Client: The target is a UBN2 domain-containing protein from Sesamum, possibly a single domain of it: MKEIYVVLDKHVRYTATKAFFGTKMIEGSSVQEHGIKMFSLIEKLEDLEIGLDNDTYINVILQFLPPSYDLFVVNCNMNGLEKPLHKLINILVKYEATTKKSAASALIGDASTSKAKDKGVRL

The starting design is a 65-residue minibinder: SLRRLLAARRDLRYVRRQVRRGRPMSPAKKVFLVFFAEFLLRNASPGERPDVRRTVREIKRLLAQ

Computed backbone of the complex, before any changes:
Amino acid sequence: MKEIYVVLDKHVRYTATKAFFGTKMIEGSSVQEHGIKMFSLIEKLEDLEIGLDNDTYINVILQFLPPSYDLFVVNCNMNGLEKPLHKLINILVKYEATTKKSAASALIGDASTSKAKDKGVRL
Amino acid sequence: SLRRLLAARRDLRYVRRQVRRGRPMSPAKKVFLVFFAEFLLRNASPGERPDVRRTVREIKRLLAQ
């Protein structure tokens, strides 16, 4: 009987971990919805006493982001990872909104946008 | 891209360091670190993949001990 529960515990660990690494964010999907899913999976991993530090979770979440977040990822790596995980998700939501606003402005006011502003003067 | 590749190199070095320390680690953490190392390998650029694969093999070998 104990051996059966030990096998089930190993299966639960593997399944929870596999589910976590299956949540790579799809390009164009909502980062807020992605964050909610990630929080739920992290709670399951913590129930299994995984013992990961906050920085490990942040690093993995940054690796899950699609290519449109590459500048965000570089900025996070340059400034360090000192934020609580839920604050990272809030910052990502703001970044997504800013990126969508810039794309919409380019479609509407295309004639007034110049390359000089896009050269990353404010990087 | 190159910017994300540098982050992946940092993450892989971090995982290897944790494993090389030899401190006791939970079975759940071991499974997680194997998945993370494999994830980094799958997403490695062609130019970096041989080095990443070698490091991942080391990580997995140490964790199997």

What does the site look like?

Consultant: Binder helix 2 lies against a largely hydrophobic patch that includes target F21, L45, I50, L52, V60 and F64. Helix 1 follows a more polar stretch, including target D53, T56, N59, Q63, D70 and N77. The structures and the effect of every edit are inferred from computational predictions, not measured. Each round is compared with the template, meaning the best design so far.

Client: The first round changes binder F to L at position 39. What happens?

Consultant: Predicted binding is weaker. Leucine meets the same target residues as phenylalanine, F21, Q63 and F64, so the smaller side chain may simply fill that space less well. Elsewhere, binder R3 gains a salt bridge to target D70, while R10 loses its hydrogen bond to target N77.

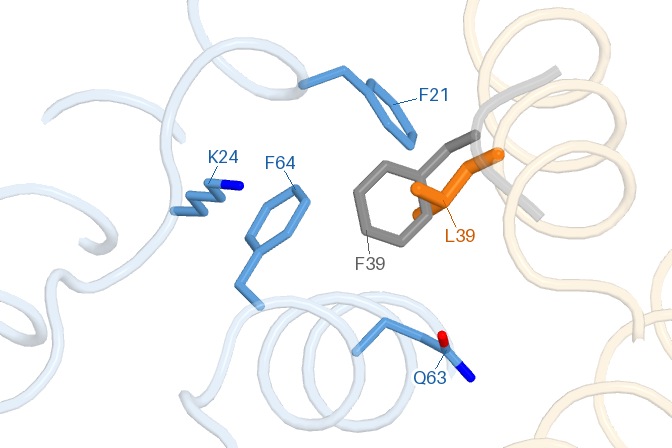
F to L at position 39, with the old side chain gray, the new one orange, and target F21, K24, Q63 and F64 blue. Only one of the repeated predictions is pictured each time, with dashes for its possible hydrogen bonds; some don't hold up in repeat predictions, and the text doesn't count them.

Client: What about F to H at position 35?

Consultant: The predicted effect is strongly negative. Phenylalanine rests against target Y14, T17, K18 and F21, and a polar histidine may suit that surface poorly. The variant cannot be placed reliably, so its contacts are unknown.

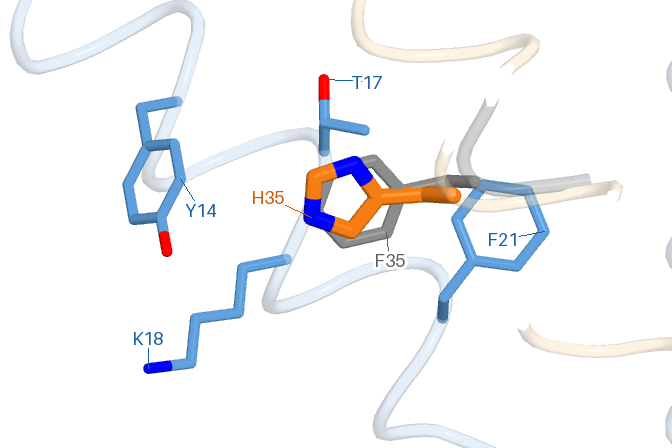
F to H at position 35, with target Y14, T17, K18 and F21.

Client: And Y to N at position 14?

Consultant: This is predicted to improve binding, and it becomes the template. Tyrosine's hydrogen bonds to target D53 and T56 disappear, and asparagine only grazes target N59. However, binder F36 gains packing against target N59 and Q63, so removing the bulky ring may let the binder settle differently.

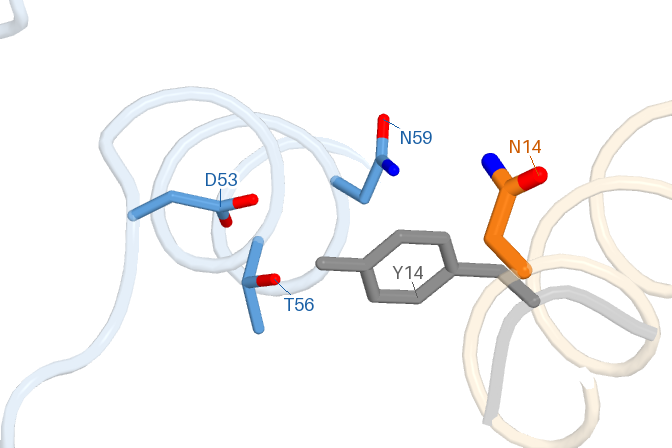
Y to N at position 14, with target D53, T56 and N59.

Client: Next come R to S at position 3, A to S at position 7 and K to Q at position 29.

Consultant: Together they are predicted to impair binding greatly. In the template, R3 contacts target V74, A7 brushes target Q63, V73 and N77, and K29 lies against target I50 and L52. No dependable arrangement emerges for the variant, and this round cannot single out one edit.

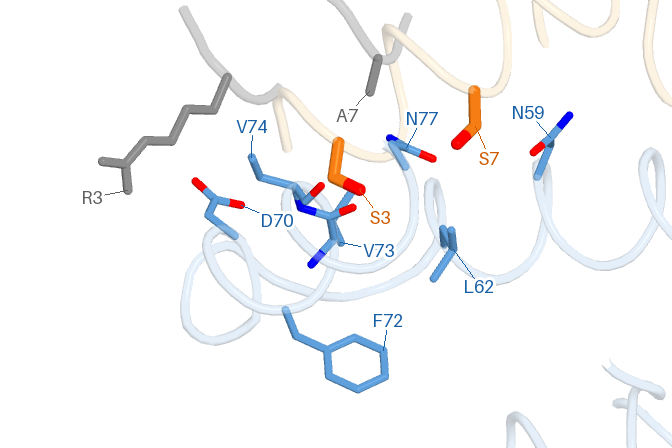
R to S at position 3 and A to S at position 7, overlaid on the earlier pose, with target N59, D70, V73, V74 and N77.

Client: What does R to S at position 3 do alone?

Consultant: The design is predicted to bind more tightly, and the edit is kept. Arginine's packing against target V74 gives way to faint contact with target D70 and V74, and binder F36 and N43 lose contacts too, so the contacts don't explain the gain. The previous setback probably involves position 7, position 29 or the combination.

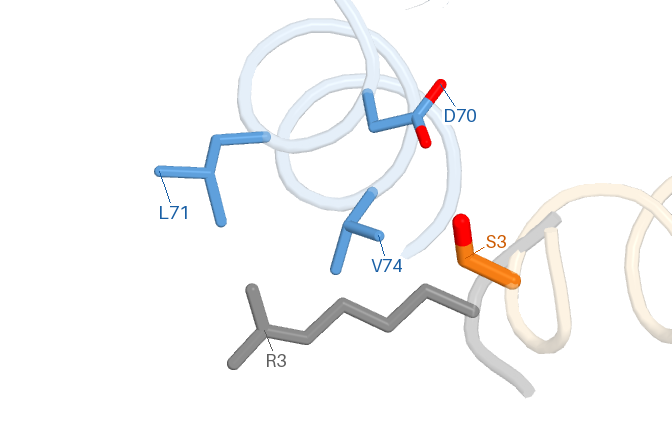
R to S at position 3, with target D70, L71 and V74.

Client: How about A to S at position 7, D to Q at position 11 and F to M at position 32?

Consultant: Predicted binding is much weaker, with no trustworthy placement. The edits alter binder A7 beside target Q63, D11 with its hydrogen bond to that same glutamine, and F32, nestled among target T17, F20, F21, L45, I50, L52 and V60. Their separate effects are unknown.

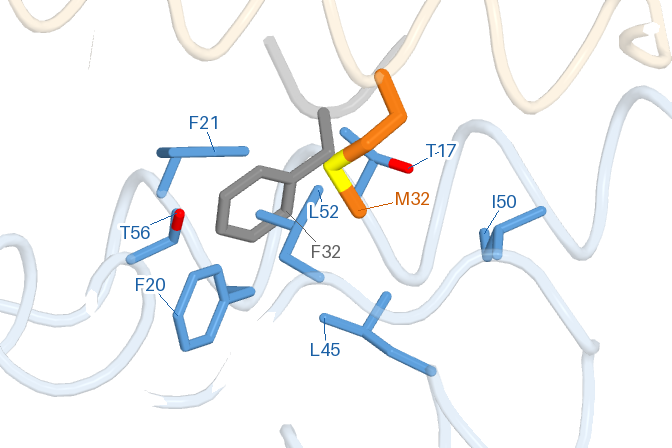
F to M at position 32, with target F20, F21, L45, I50 and L52.

Client: Then D to E at position 11, V to E at position 31 and F to L at position 39?

Consultant: The predicted effect is again strongly negative. Binder E11 hydrogen-bonds to target T56 and N59 instead of Q63, E31 loses valine's contact with target T17, and L39 keeps target F21 and F64 but not Q63. The binder shifts, and its R4 loses a salt bridge to target D70. The leucine is unfavorable alone in an earlier template, but may not account for the whole drop.

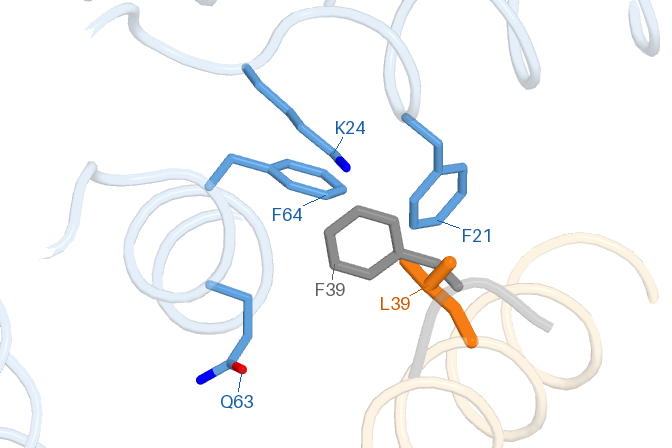
F to L at position 39, with target F21, K24, Q63 and F64.

Client: What follows from A to F at position 8?

Consultant: This variant is predicted to bind far more weakly. Both side chains only skim target Q63, so the large ring adds no real packing. The contacts don't explain a loss this large.

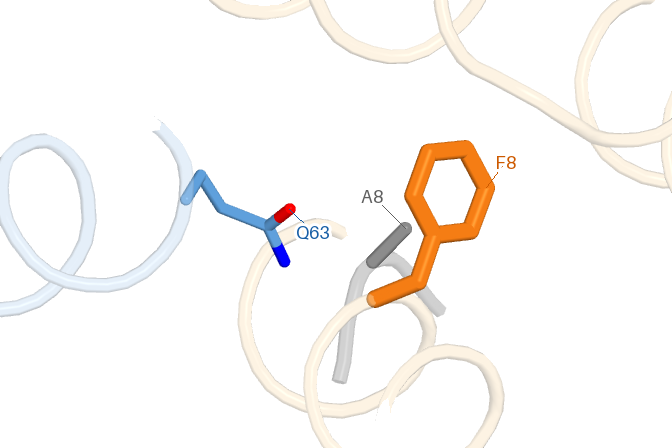
A to F at position 8, with target Q63.

Client: Now D to Q at position 11, F to M at position 32 and F to I at position 35?

Consultant: Predicted binding is stronger, and all three enter the template. Binder Q11 hydrogen-bonds to target T56 instead of Q63. M32 retains target T17, F21, L45, I50 and L52 while giving up F20 and V60, and I35 keeps only target F21. The binder shifts: its L2 gains packing against target Q63 and V73, and R4 gains a hydrogen bond to target Q63 while losing the D70 salt bridge.

The edits at 11 and 32 also appear in the unfavorable set containing serine at 7, so context evidently matters, and no single edit earns the credit.

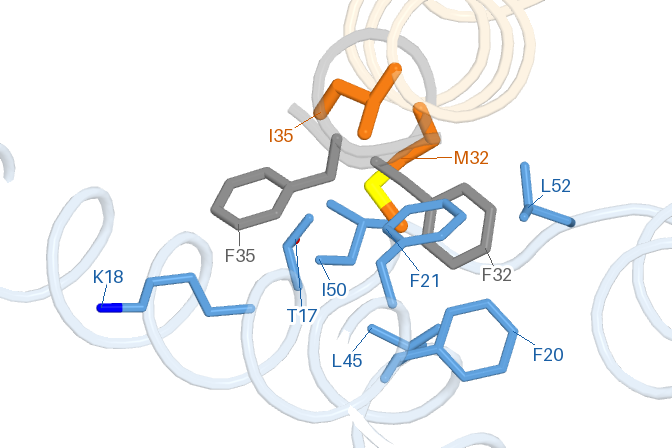
F to M at position 32 and F to I at position 35, with target T17, F21, L45, I50 and L52.

Client: What about A to M at position 7, F to L at position 36 and F to Y at position 39?

Consultant: They are predicted to impair binding severely, leaving the placement uncertain. Binder A7 sits against target Q63, with its backbone hydrogen-bonded to target N59. F36 contacts target F21, N59, V60 and Q63, and F39 meets target F64. Crowding at 7, a lost ring at 36 or an added hydroxyl at 39 could each contribute.

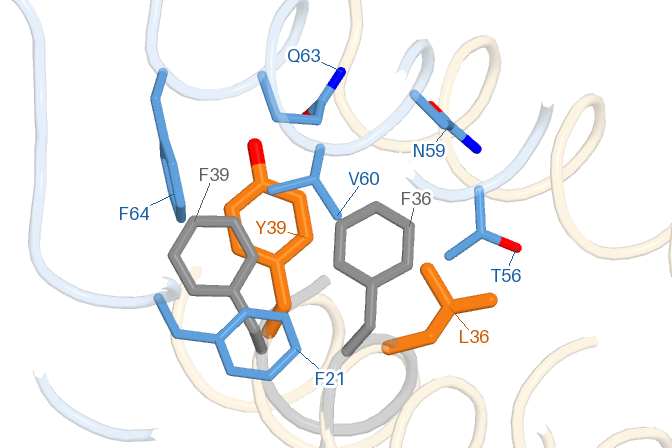
F to L at position 36 and F to Y at position 39, overlaid on the earlier pose, with target F21, V60, Q63 and F64.

Client: And M to I at position 32?

Consultant: The predicted effect is negative. Isoleucine keeps target F21, I50 and L52 but loses T17 and L45, and binder R10 loses its salt bridge to target D55. A shorter, branched side chain probably cannot reach as far into this patch as methionine or phenylalanine.

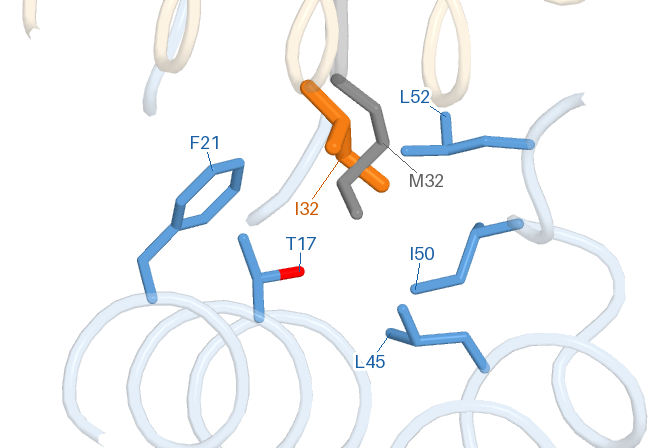
M to I at position 32, with target T17, F21, L45, I50 and L52.

Client: Next are A to S at position 7, R to T at position 13 and N to H at position 14.

Consultant: That design is predicted to bind more weakly. Binder S7 adds a hydrogen bond to target N59, T13 loses arginine's slight contact with target N77, and H14 preserves the bonds that N14 now makes to target D53 and T56. Binder Q18 loses its bond to target D53, and L2 repacks. An added hydrogen bond does not guarantee a net gain.

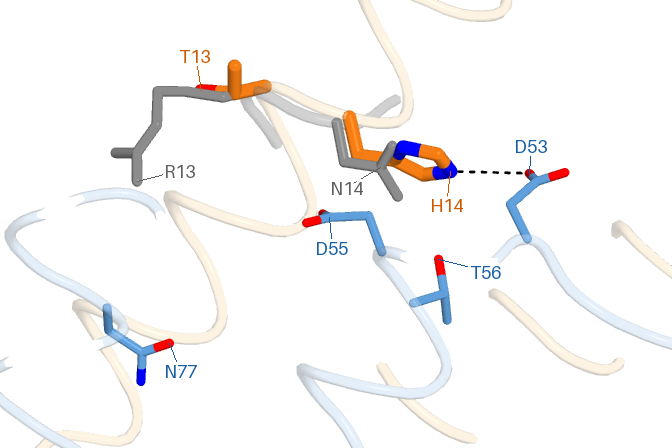
N to H at position 14 and R to T at position 13, with target D53, D55, T56 and N77.

Client: How does L to I at position 40 fare?

Consultant: Predicted binding is far weaker, and no reliable complex emerges. Leucine lies against target Q63. Isoleucine is equally large but branches nearer the backbone, which may disturb that fit or the helix.

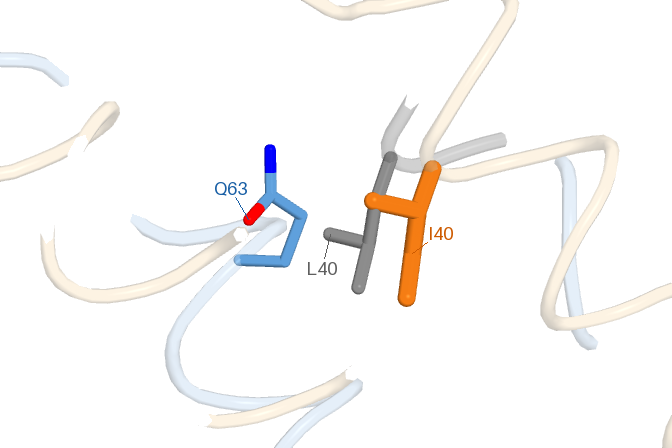
L to I at position 40, with target Q63.

Client: What of R to T at position 10, F to W at position 39 and L to S at position 40?

Consultant: The predicted effect is strongly negative. Binder R10 forms a salt bridge with target D55 and hydrogen-bonds to target N77 and the backbone of C76 and L81, a network threonine is probably too short to span. The other edits alter side chains resting on target F64 and Q63. Without a credible pose, the cause stays unresolved.

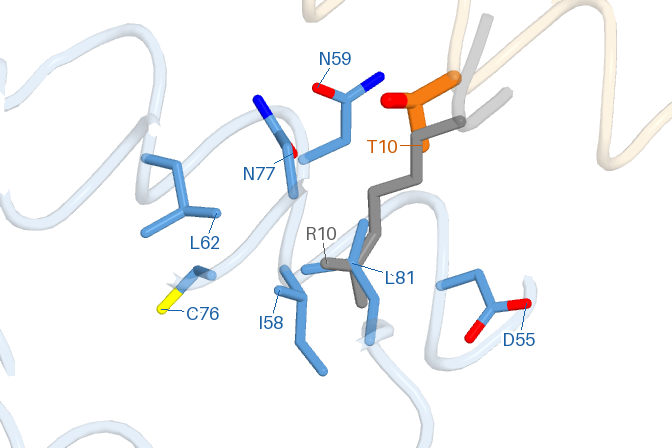
R to T at position 10, with target D55, N59, C76, N77 and L81.

Client: And Q to L at position 11?

Consultant: Predicted binding is essentially unchanged, so the template keeps glutamine. Leucine gives up the hydrogen bond to target T56 and only brushes target T56 and N59, suggesting that this bond contributes little.

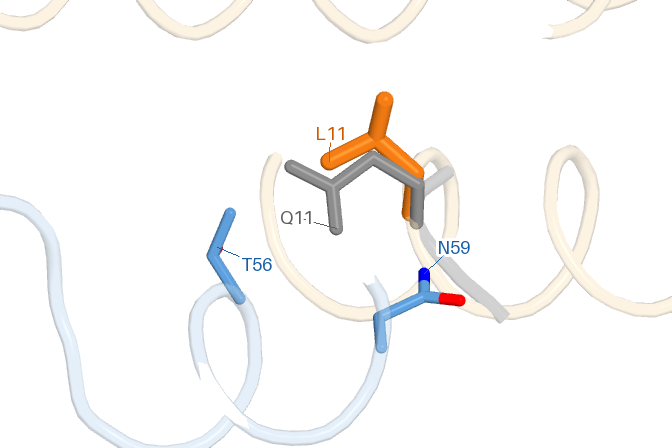
Q to L at position 11, with target T56 and N59.

Client: Then L to M at position 6, R to G at position 17 and F to I at position 36?

Consultant: This set is predicted to bind much more weakly, and its placement is unclear. In the template, L6 contacts target V74 and M78, R17 forms a salt bridge with target E82, and F36 covers target F21 and V60. Glycine removes the charge and may loosen the helix, though either packing edit could also matter.

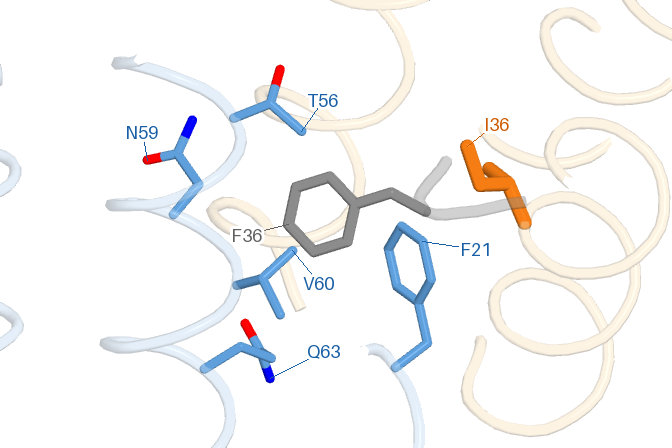
F to I at position 36, with target F21, N59, V60 and Q63.

Client: What does F to Q at position 36 do?

Consultant: It is predicted to impair binding greatly. The ring spans target F21, N59, V60 and Q63, linking the hydrophobic patch to the polar stretch. Glutamine's contacts cannot be assigned, but every variant replacing F36 fares poorly, consistent with a need for a broad nonpolar ring.

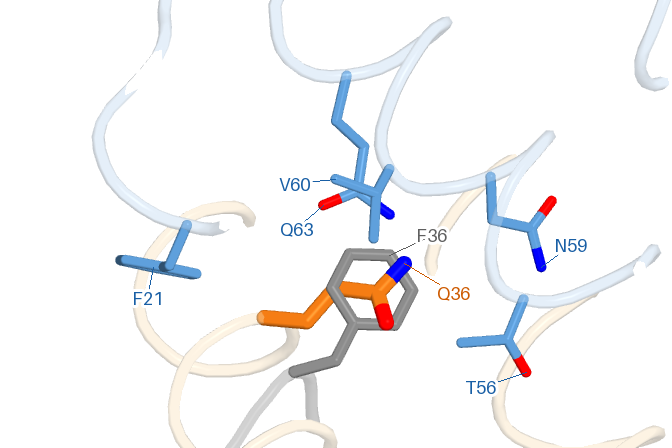
F to Q at position 36, with target F21, N59, V60 and Q63.

Client: How about N to Q at position 14?

Consultant: Predicted binding is much weaker. Glutamine still reaches target D53 and D55 but loses the hydrogen bond to target T56. Binder Q18 and L33 also lose packing against target D53 and T56, respectively. Asparagine's compact shape may fit best here, since designs with larger residues all compare unfavorably.

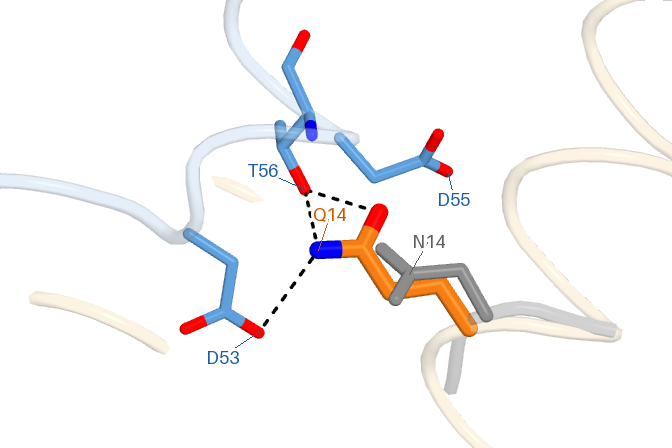
N to Q at position 14, with target D53, D55 and T56.

Client: And K to L at position 29?

Consultant: The predicted effect is strongly negative, with no well-defined pose. Lysine lies against target L52, but hydrophobicity alone apparently cannot replace it. Its length or its charge near target D53 may matter, although no salt bridge is seen.

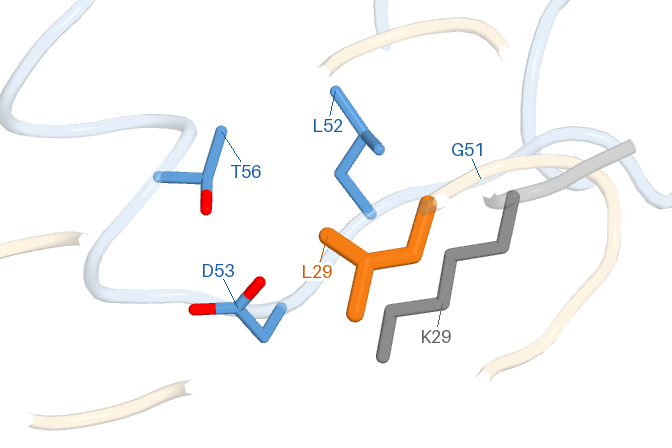
K to L at position 29, overlaid on the earlier pose, with target G51, L52, D53 and T56.

Client: Which design comes out best overall?

Consultant: The template from round nine, which is predicted to bind far more tightly than the start: SLSRLLAARRQLRNVRRQVRRGRPMSPAKKVMLVIFAEFLLRNASPGERPDVRRTVREIKRLLAQ

It carries R to S at position 3, D to Q at position 11, Y to N at position 14, F to M at position 32 and F to I at position 35. Its interface is predicted with confidence.

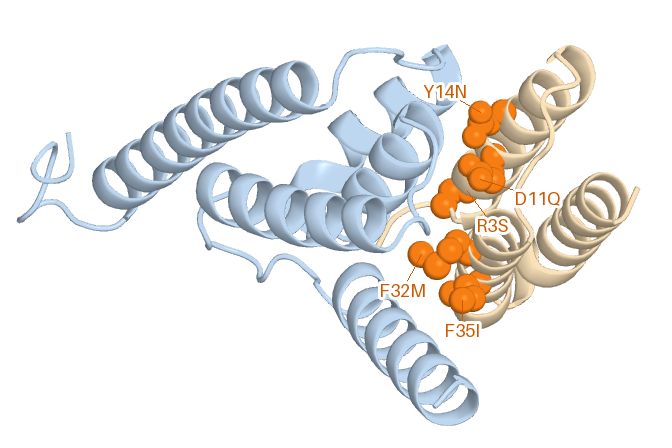
The whole final complex, with the target pale blue, the binder pale orange and side chains that differ from the start as orange spheres.

Client: So what does this target want from a binder?

Consultant: On helix 2, the predictions favor hydrophobic side chains of particular shapes: a long one at 32 reaching target L45, a nonpolar one at 35 against target F21, phenylalanine at 36 over target F21 and V60, phenylalanine at 39 against target F64, and leucine at 40 beside target Q63. Lysine is preferred at 29.

On helix 1, they favor alanine at 7 and 8 and asparagine at 14, facing target D53 and T56. The best design also pairs binder R10 and R17 with target D55 and E82, and rests L6 on target V74 and M78, though positions 6, 7, 10 and 17 are only edited in combinations. Position 11 tolerates glutamine or leucine, and serine is favored over arginine at 3.

The predictions argue against polar replacements at 35 and 36, extra bulk at 8 or 14, and isoleucine at 32 or 40, however conservative such a swap looks.